Substitutions in a nanobody against a tail protein

Target, a tail protein: MSKTSEPIALSAPIKRGDTEITEIVLRKPASGELRGLKLTDLLNGDVSATIRLVPRISQPSLTEQEVAAMDPADLYDCADEIAGFLSWKRVKALESQEA

Starting nanobody (VHH): EVQLVESGGGLVQPGGSLRLSCAASGRTSSIKVMAWYRQAPGKGRELVAGILRNGDTKYADSVKGRFTISRDNAKNTLYLQMNSLRPEDTAVYYCAAGVSYRLAINPEDESAYDYWGQGTLVTVSS

Predicted complex (target, then binder):
């Protein structure tokens, strides 16, 4: 079973017709769901990478257009939760490699 | 706005066990990472163990297999079960908490933690 984030309360709700999305949950992505993205970008909170990943893992499912229109503070919260899923299993490429 | 209070330190013989507790209060919903650090006399402060809100853990090599970090989310309390204690484990143990997973990518970096407790002394001696 995939882990999920705590609920992310959106400071700017996402509107869908007469309804609003006021919170979302992100689930931990499978490796295949990261295809086309760089792990270092996700760990660093890269905006483009975050906008591409969130639609694949959000509950309720968001479109990329909806994620791209999110309040930046809400996107920041998404990026931080994503880093939490990838933290401490992070790429060892930054470890010292003596020449 | 987060308060951390450690307890459970004391004097114990080599080979013994102790369990440390760290009660968190205040804006605890913002906490995403917690850790135990320790500072032995005359030494710098070092990471002992860390735990993310998502449950992932890390341990210093010197304590792996002997110490277990855990967290009770309902009570906002962090624990460190210390078994097979050695004189080298003698130190003041600190509870630390941070509000960002990204800042805590390297748990050995003290700047990842926004809040610190006052410490509890553990002495391992005959």
């Amino acid at each position: 079973m995939s882990k999920t984030s705590e609920p992310i309360a959106l400071s700017a709700p996402i509107k869908r017709g007469d309804t609003e999305i006021t919170e979302i949950v992100l689930r931990k992505p499978a490796s295949g769901e990261l295809r086309g993205l760089k792990l270092t970008d996700l760990l660093n909170g890269d905006v483009s990478a975050t906008i591409r990943l969130v639609p694949r893992i959000s509950q309720p499912s968001l479109t990329e257009q909806e994620v791209a229109a999110m309040d930046p503070a809400d996107l920041y919260d998404c990026a931080d939760e994503i880093a939490g899923f990838l933290s401490w299993k992070r790429v060892k490429a930054l470890e010292s490699q003596e020449a | 706005e987060v308060q951390l209070v450690e307890s459970g330190g004391g004097l114990v013989q080599p080979g013994g066990s102790l369990r440390l507790s760290c009660a968190a209060s205040g804006r605890t919903s913002s906490i995403k990472v917690m850790a135990w650090y320790r500072q032995a006399p005359g030494k710098g402060r070092e990471l002992v163990a860390g735990i993310l809100r998502n449950g992932d853990t890390k341990y210093a090599d010197s304590v792996k297999g002997r110490f277990t970090i855990s967290r009770d989310n309902a009570k906002n309390t962090l624990y460190l079960q210390m078994n097979s204690l050695r004189p080298e484990d003698t130190a003041v143990y600190y509870c630390a908490a941070g509000v960002s997973y990204r800042l805590a990518i390297n748990p050995e970096d003290e700047s990842a933690y926004d809040y610190w407790g006052q410490g509890t002394l553990v002495t391992v001696s005959s």

Residues are numbered sequentially along each chain, not by an antibody scheme. Every structure and every judgement of binding here comes from computation rather than experiment.

In the starting model, the site centres on a target helix bearing Asp80, Glu81, Ala83 and Gly84, followed by a loop that presents Trp88. Target Leu43 and Asn44 lie alongside. The nanobody lays CDR3 against this surface, pairs its Lys32 with the two acidic residues, and gathers side chains from all three CDRs around the tryptophan. This design is the first lead, and each round is compared with whichever design leads at the time.

Round 1. V33A/A104G trims two small binder residues. Val33 in CDR1 rests against target Trp88, and Ala104 in CDR3 hydrogen-bonds to the same residue through its backbone. If the pair is introduced, the predicted verdict for binding is severe impairment, and the starting design stays. The variant has no reliable placement on the target. Lost packing at the tryptophan or a floppier CDR3 could be responsible, but this round cannot separate them.

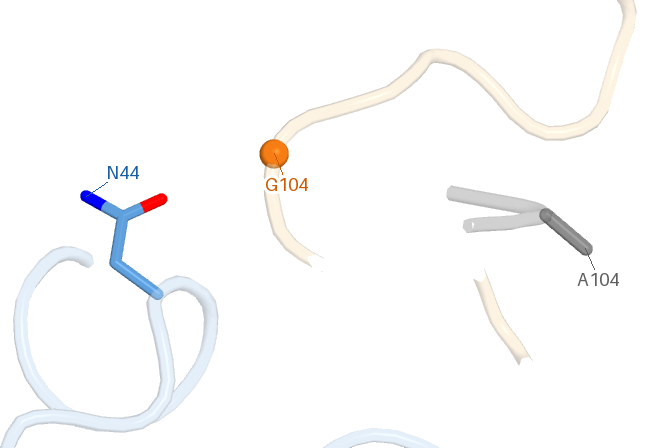
A104G near target Asn44, with the variant laid onto the earlier pose, the old side chain in gray, the new residue in orange and the target in blue. These views use one predicted model apiece and draw its polar contacts as dashes; the text goes by what most predictions agree on, which may be fewer bonds.

Round 2. Y101I puts a branched aliphatic side chain in place of a CDR3 ring. Binder Tyr101 lies across target Asp80, Glu81, Ala83 and Gly84, with a backbone hydrogen bond to Asp80. Computed for Y101I: weaker binding to the target, so it is dropped. The model is too uncertain to show new contacts, though isoleucine plausibly covers this stretch of helix less well than tyrosine.

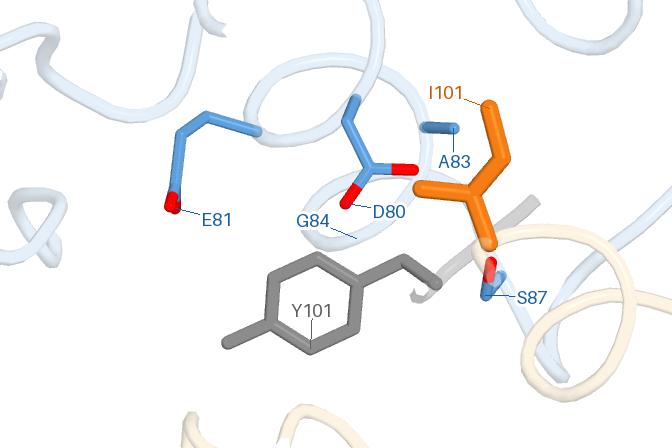
Y101I laid onto the earlier pose, beside target Asp80, Glu81, Ala83, Gly84 and Ser87.

Round 3. R102S shortens the next CDR3 residue and removes its charge. Binder Arg102 leans on target Asn44 and Ala83, while its backbone bonds to Asp80. The computed call on R102S is worse, and the lead is unchanged. No dependable pose emerges. Serine can offer the same backbone bond, so the loss probably reflects something the longer side chain supplies, such as packing surface.

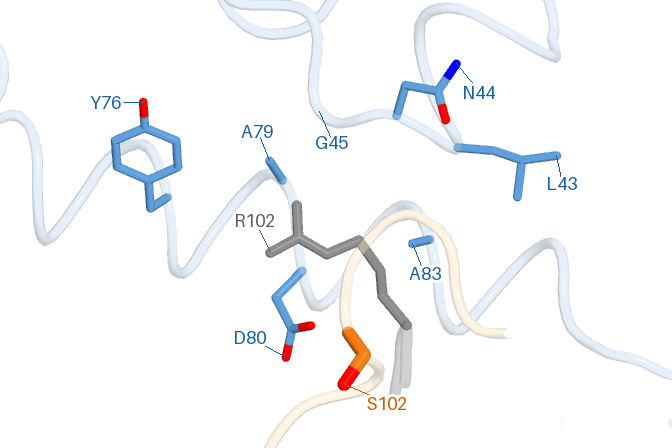
R102S among target residues including Asn44, Gly45, Asp80 and Ala83.

Round 4. N54L/Y101N alters CDR2 and CDR3 together. Binder Asn54 hydrogen-bonds to the backbone of target Gly84 and, through its own backbone, to target Lys3, while binder Tyr101 covers the helix. Probably, by the prediction, N54L/Y101N leaves the nanobody binding less tightly, and neither change is kept. The bound arrangement is unresolved. Leucine cannot make a side-chain hydrogen bond and asparagine has much less surface than tyrosine, so either could contribute.

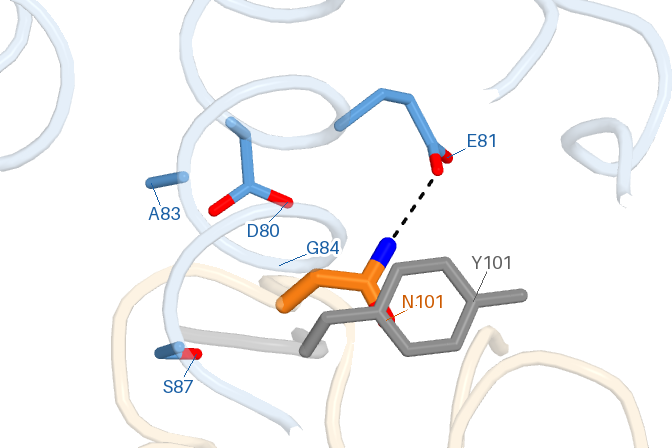
Y101N with target Asp80, Glu81, Ala83, Gly84 and Ser87.

Round 5. Y101F removes only the hydroxyl from binder Tyr101, retaining the ring that lies over the target helix from Asp80 to Gly84. Introduce Y101F and what you get is a steep decline in predicted binding, so tyrosine stays. The variant cannot be placed with confidence. The hydroxyl appears to matter, yet the starting model assigns it no hydrogen bond. The contacts do not explain why phenylalanine fares even worse than isoleucine.

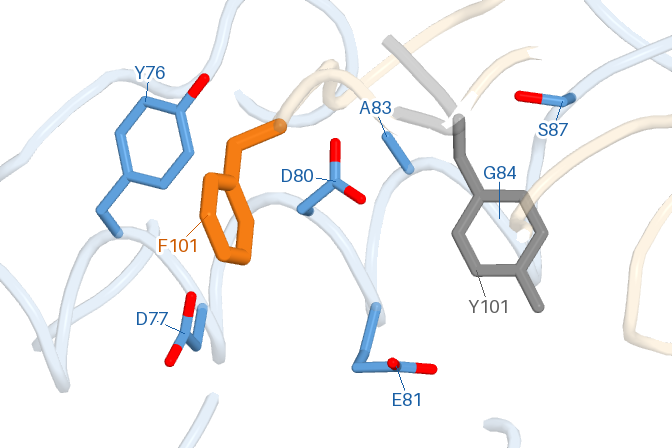
Y101F laid onto the earlier pose, with target residues including Asp77, Asp80, Glu81 and Gly84.

Round 6. K58N/A104G changes two binder residues that meet target Trp88: Lys58 in CDR2 by packing, and Ala104 by its backbone hydrogen bond. Once both substitutions are made, the modelled interaction is undermined, and the pair is set aside. There is no trustworthy pose to inspect. A104G has now appeared in two losing pairs, which casts suspicion on glycine's flexibility without isolating it.

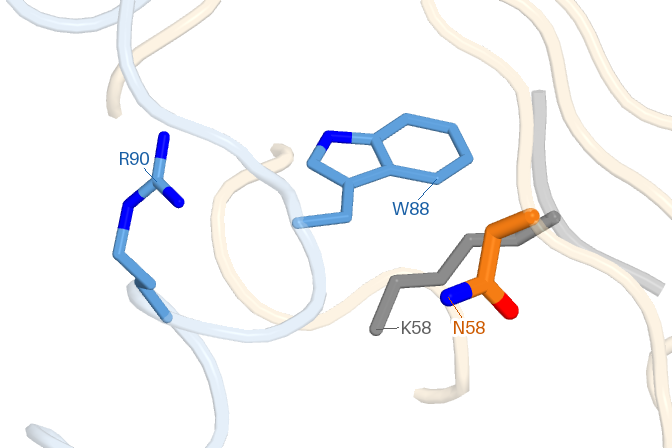
K58N beside target Trp88 and Arg90.

Round 7. G50R adds a long, charged side chain in CDR2, where binder Gly50 only grazes target Trp88. If G50R is introduced, the expected verdict is a large impairment of binding, and glycine is retained. The model settles on no convincing complex. A reasonable inference is that arginine lacks room here and crowds the tryptophan or the binder residues around it.

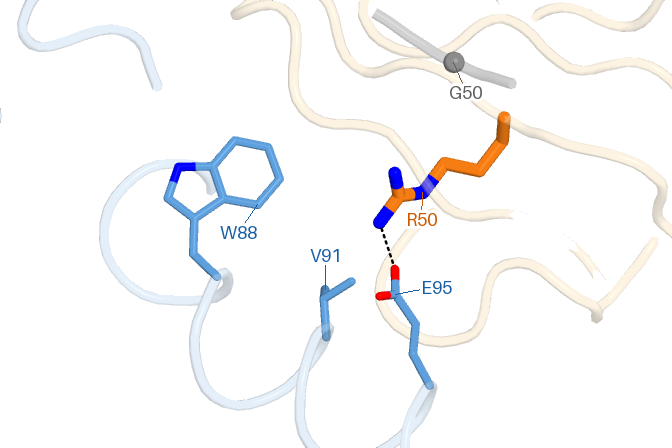
G50R with target Trp88, Val91 and Glu95.

Round 8. K58D/N106D puts two acidic residues into the binder. Lys58 lies against target Trp88, whereas Asn106 in CDR3 has no consistent partner. Computed for K58D/N106D: essentially unaltered binding, so the current lead stands. Binder Asp58 still touches the tryptophan and forms a salt bridge with target Lys92, while binder Asp106 just brushes target Glu95. The new ion pair brings no net gain, perhaps because water competes for it or because the second aspartate approaches a like charge.

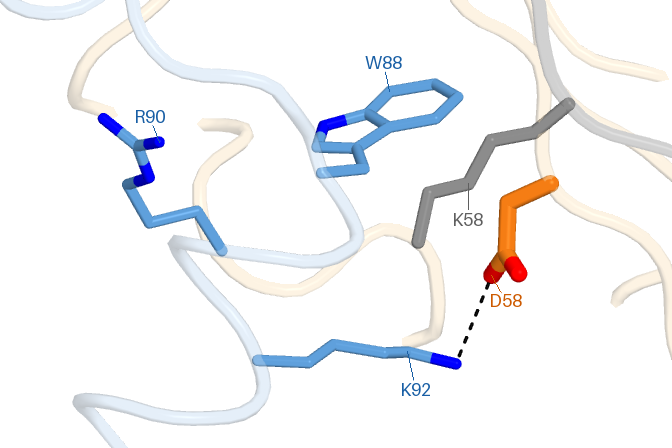
K58D with target Trp88, Arg90 and Lys92.

Round 9. Y101L/I105L places leucine at two CDR3 positions. Binder Tyr101 spans the helix around target Asp80, and binder Ile105 contacts target Leu43. For Y101L/I105L the predicted call is worse, and the pair goes no further. Its contacts cannot be read reliably. Given the earlier losses at position 101, removing tyrosine is the likelier cause, although the two changes are confounded.

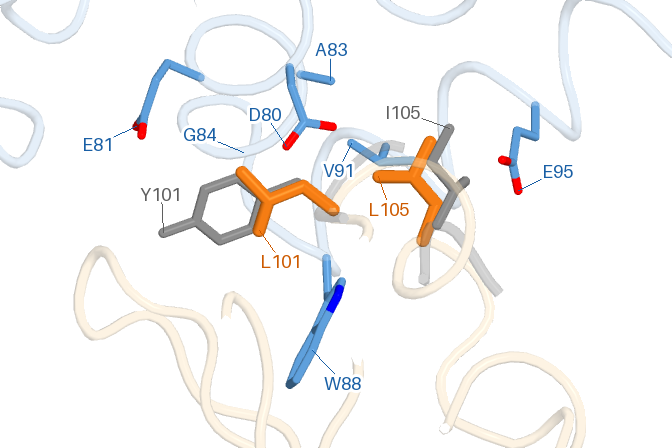
Y101L/I105L with target residues including Asp80, Glu81, Trp88 and Val91.

Round 10. A104L enlarges binder Ala104, whose backbone bonds to target Trp88. In the model, A104L probably leaves the nanobody holding the target less tightly, so alanine remains. No well-defined pose is found. Extra bulk may push the backbone away from its partner. Together with the glycine-containing pairs, this suggests that alanine suits the position by being small without being too flexible.

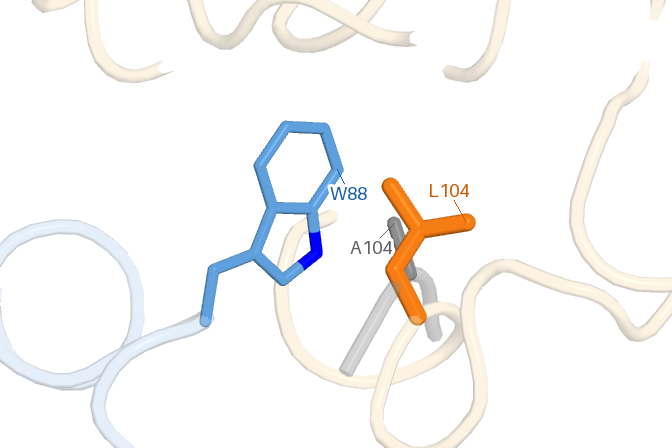
A104L laid onto the earlier pose, next to target Trp88.

Round 11. K58N/I105L combines substitutions previously tried with other partners. Binder Lys58 touches target Trp88, and binder Ile105 touches target Leu43. Introduce the pair and what you get is no real shift in computed binding, and the lead stays as it is. Asn58 maintains the tryptophan contact, while Leu105 keeps target Leu43 and also reaches target Val91. Both seem tolerated, which points more firmly to A104G in round 6 and Y101L in round 9 as the costly changes.

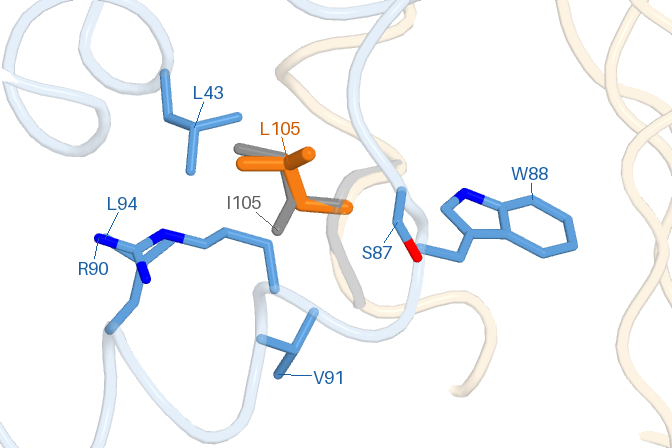
I105L with target residues including Leu43, Trp88, Val91 and Leu94.

Round 12. R102L exchanges a charged CDR3 side chain for a hydrophobic one. Binder Arg102 rests on target Asn44 and Ala83 and makes a backbone bond to Asp80. Once R102L is made, the predicted interaction is greatly strengthened, and this variant becomes the current lead. Leu102 keeps the backbone bond and nestles against target Gly45, Tyr76, Ala79, Asp80 and Ala83. Binder Ser100 also gains a hydrogen bond to target Tyr76. This patch seems to reward compact nonpolar bulk, which serine lacks, arginine's aliphatic stem partly supplies, and leucine provides without a charge to bury.

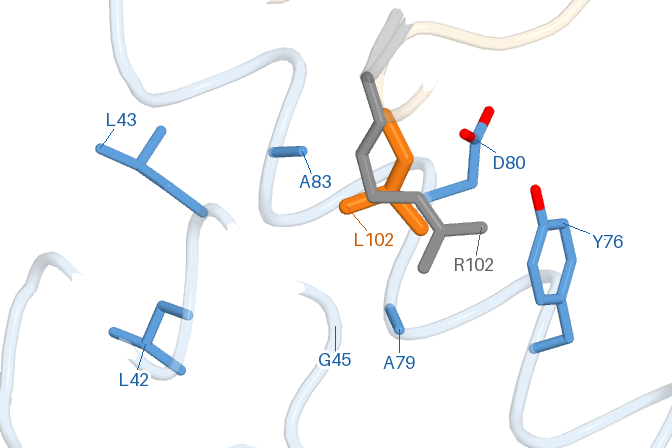
R102L among target Leu42, Leu43, Gly45, Tyr76, Ala79, Asp80 and Ala83.

Round 13. K58N is now made alone on the current lead, where binder Lys58 contacts target Trp88 and also forms a salt bridge with target Glu95. If K58N is introduced, the computed verdict is no appreciable change, and lysine is carried forward. Asn58 stays against the tryptophan but loses the ion pair. As in round 8, a salt bridge from this position appears to be worth little.

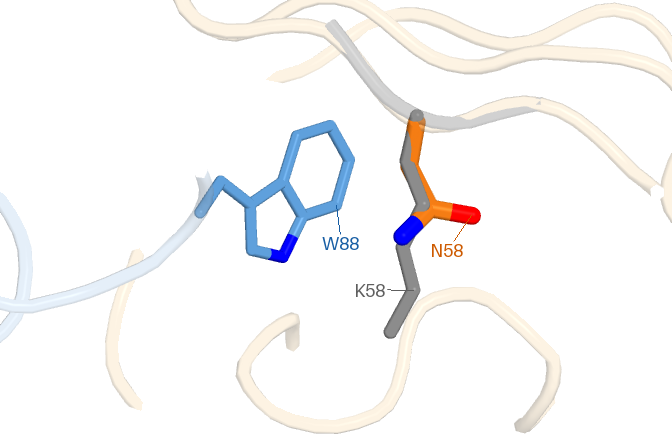
K58N beside target Trp88, with the old binder laid onto the new pose.

Round 14. L52K/L103F adds a charge to CDR2 and a ring to CDR3. Binder Leu52 sits against target Trp88, while binder Leu103 makes no persistent target contact. Computed for L52K/L103F: tighter binding, and both substitutions join R102L in the current lead. Lys52 lies along target Ser87 and Trp88 and hydrogen-bonds to the backbones of Gly84 and Ser87, as well as to the Ser87 side chain. Phe103 still has no steady partner. Lysine plausibly preserves packing with its stem while its amino group satisfies carbonyls at the end of the helix. It is not tested alone, however, and Phe103 could help indirectly by shaping CDR3.

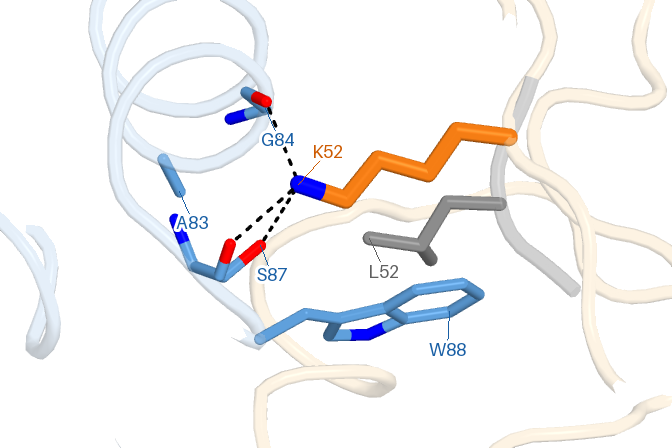
L52K with target Ala83, Gly84, Ser87 and Trp88.

Round 15. L102R restores the original arginine in this new background. Binder Leu102 currently contacts target Gly45, Ala79, Asp80 and Ala83, with its backbone bonded to Asp80. The modelled call on L102R is far worse, so leucine stays. Arg102 retains the backbone bond, touches target Asp80 and Ala83, and adds a hydrogen bond to the backbone of target Asn44, but it gives up Gly45 and Ala79. The added polar bond apparently cannot replace the nonpolar fit, in agreement with round 12.

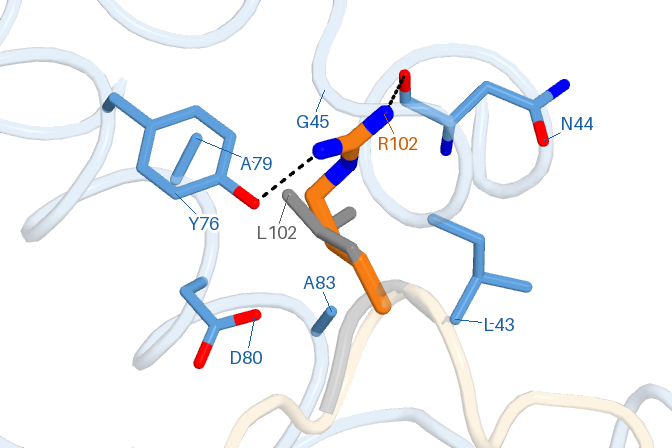
L102R with target residues including Asn44, Gly45, Ala79, Asp80 and Ala83.

Round 16. K52R/Y101R introduces two arginines. Binder Lys52 bonds to target Gly84 and Ser87 and lies against Trp88, while binder Tyr101 covers the helix around target Asp80 and Glu81. K52R/Y101R is expected to leave the nanobody binding much less tightly, and the current lead is retained. No credible pose is available. Every variant lacking Tyr101 has lost ground, so Y101R is suspect despite the nearby acids, while the effect of K52R alone remains unknown.

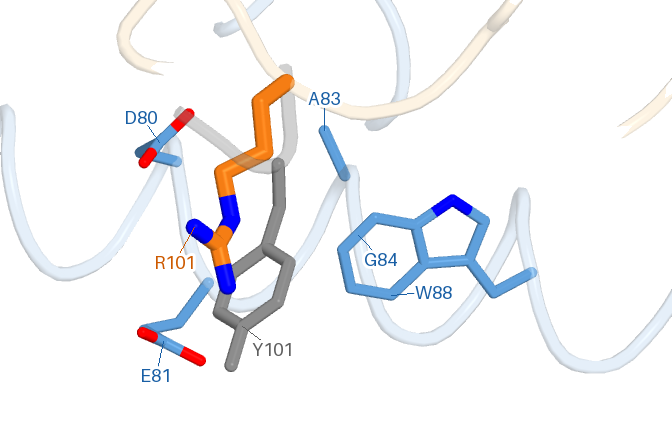
Y101R with target Asp80, Glu81, Ala83, Gly84 and Trp88.

The best design overall is the round 14 variant, which carries L52K/R102L/L103F. Its interface is modelled with confidence, and its predicted binding is far better than that of the start.

Final nanobody: EVQLVESGGGLVQPGGSLRLSCAASGRTSSIKVMAWYRQAPGKGRELVAGIKRNGDTKYADSVKGRFTISRDNAKNTLYLQMNSLRPEDTAVYYCAAGVSYLFAINPEDESAYDYWGQGTLVTVSS

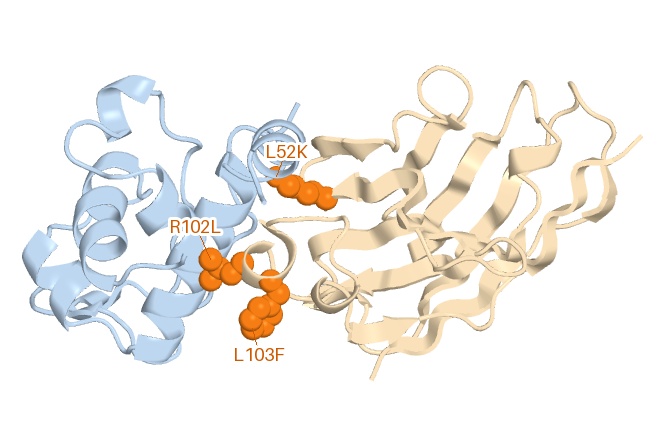
The whole final complex, with the target in pale blue, the binder in pale orange and the side chains changed by L52K/R102L/L103F as orange spheres.

The predictions favor a binder whose CDR3 fits closely against the target helix. The clearest preference is for leucine at binder position 102, facing target Gly45, Ala79 and Ala83, with tyrosine beside it at 101. The backbones of both residues bond to target Asp80, which also engages binder Ser100 and Lys32.

Around target Trp88, the favored design keeps binder Val33 and Pro107 for packing, with small residues at Gly50 and Ala104. Binder Asn54 and Lys52 supply hydrogen bonds at the end of the helix, although the predicted gain with Lys52 is seen only alongside Phe103. Binder position 105 appears to accept isoleucine or leucine against target Leu43, and position 58 tolerates lysine, asparagine or aspartate in the combinations tried.

The predictions argue against replacing binder Tyr101, even with phenylalanine, against serine or arginine at 102, and against bulk at 50 or 104. Glycine at 104 is probably also best avoided. An extra salt bridge or hydrogen bond is not enough by itself to improve predicted binding here, particularly when it costs nonpolar packing.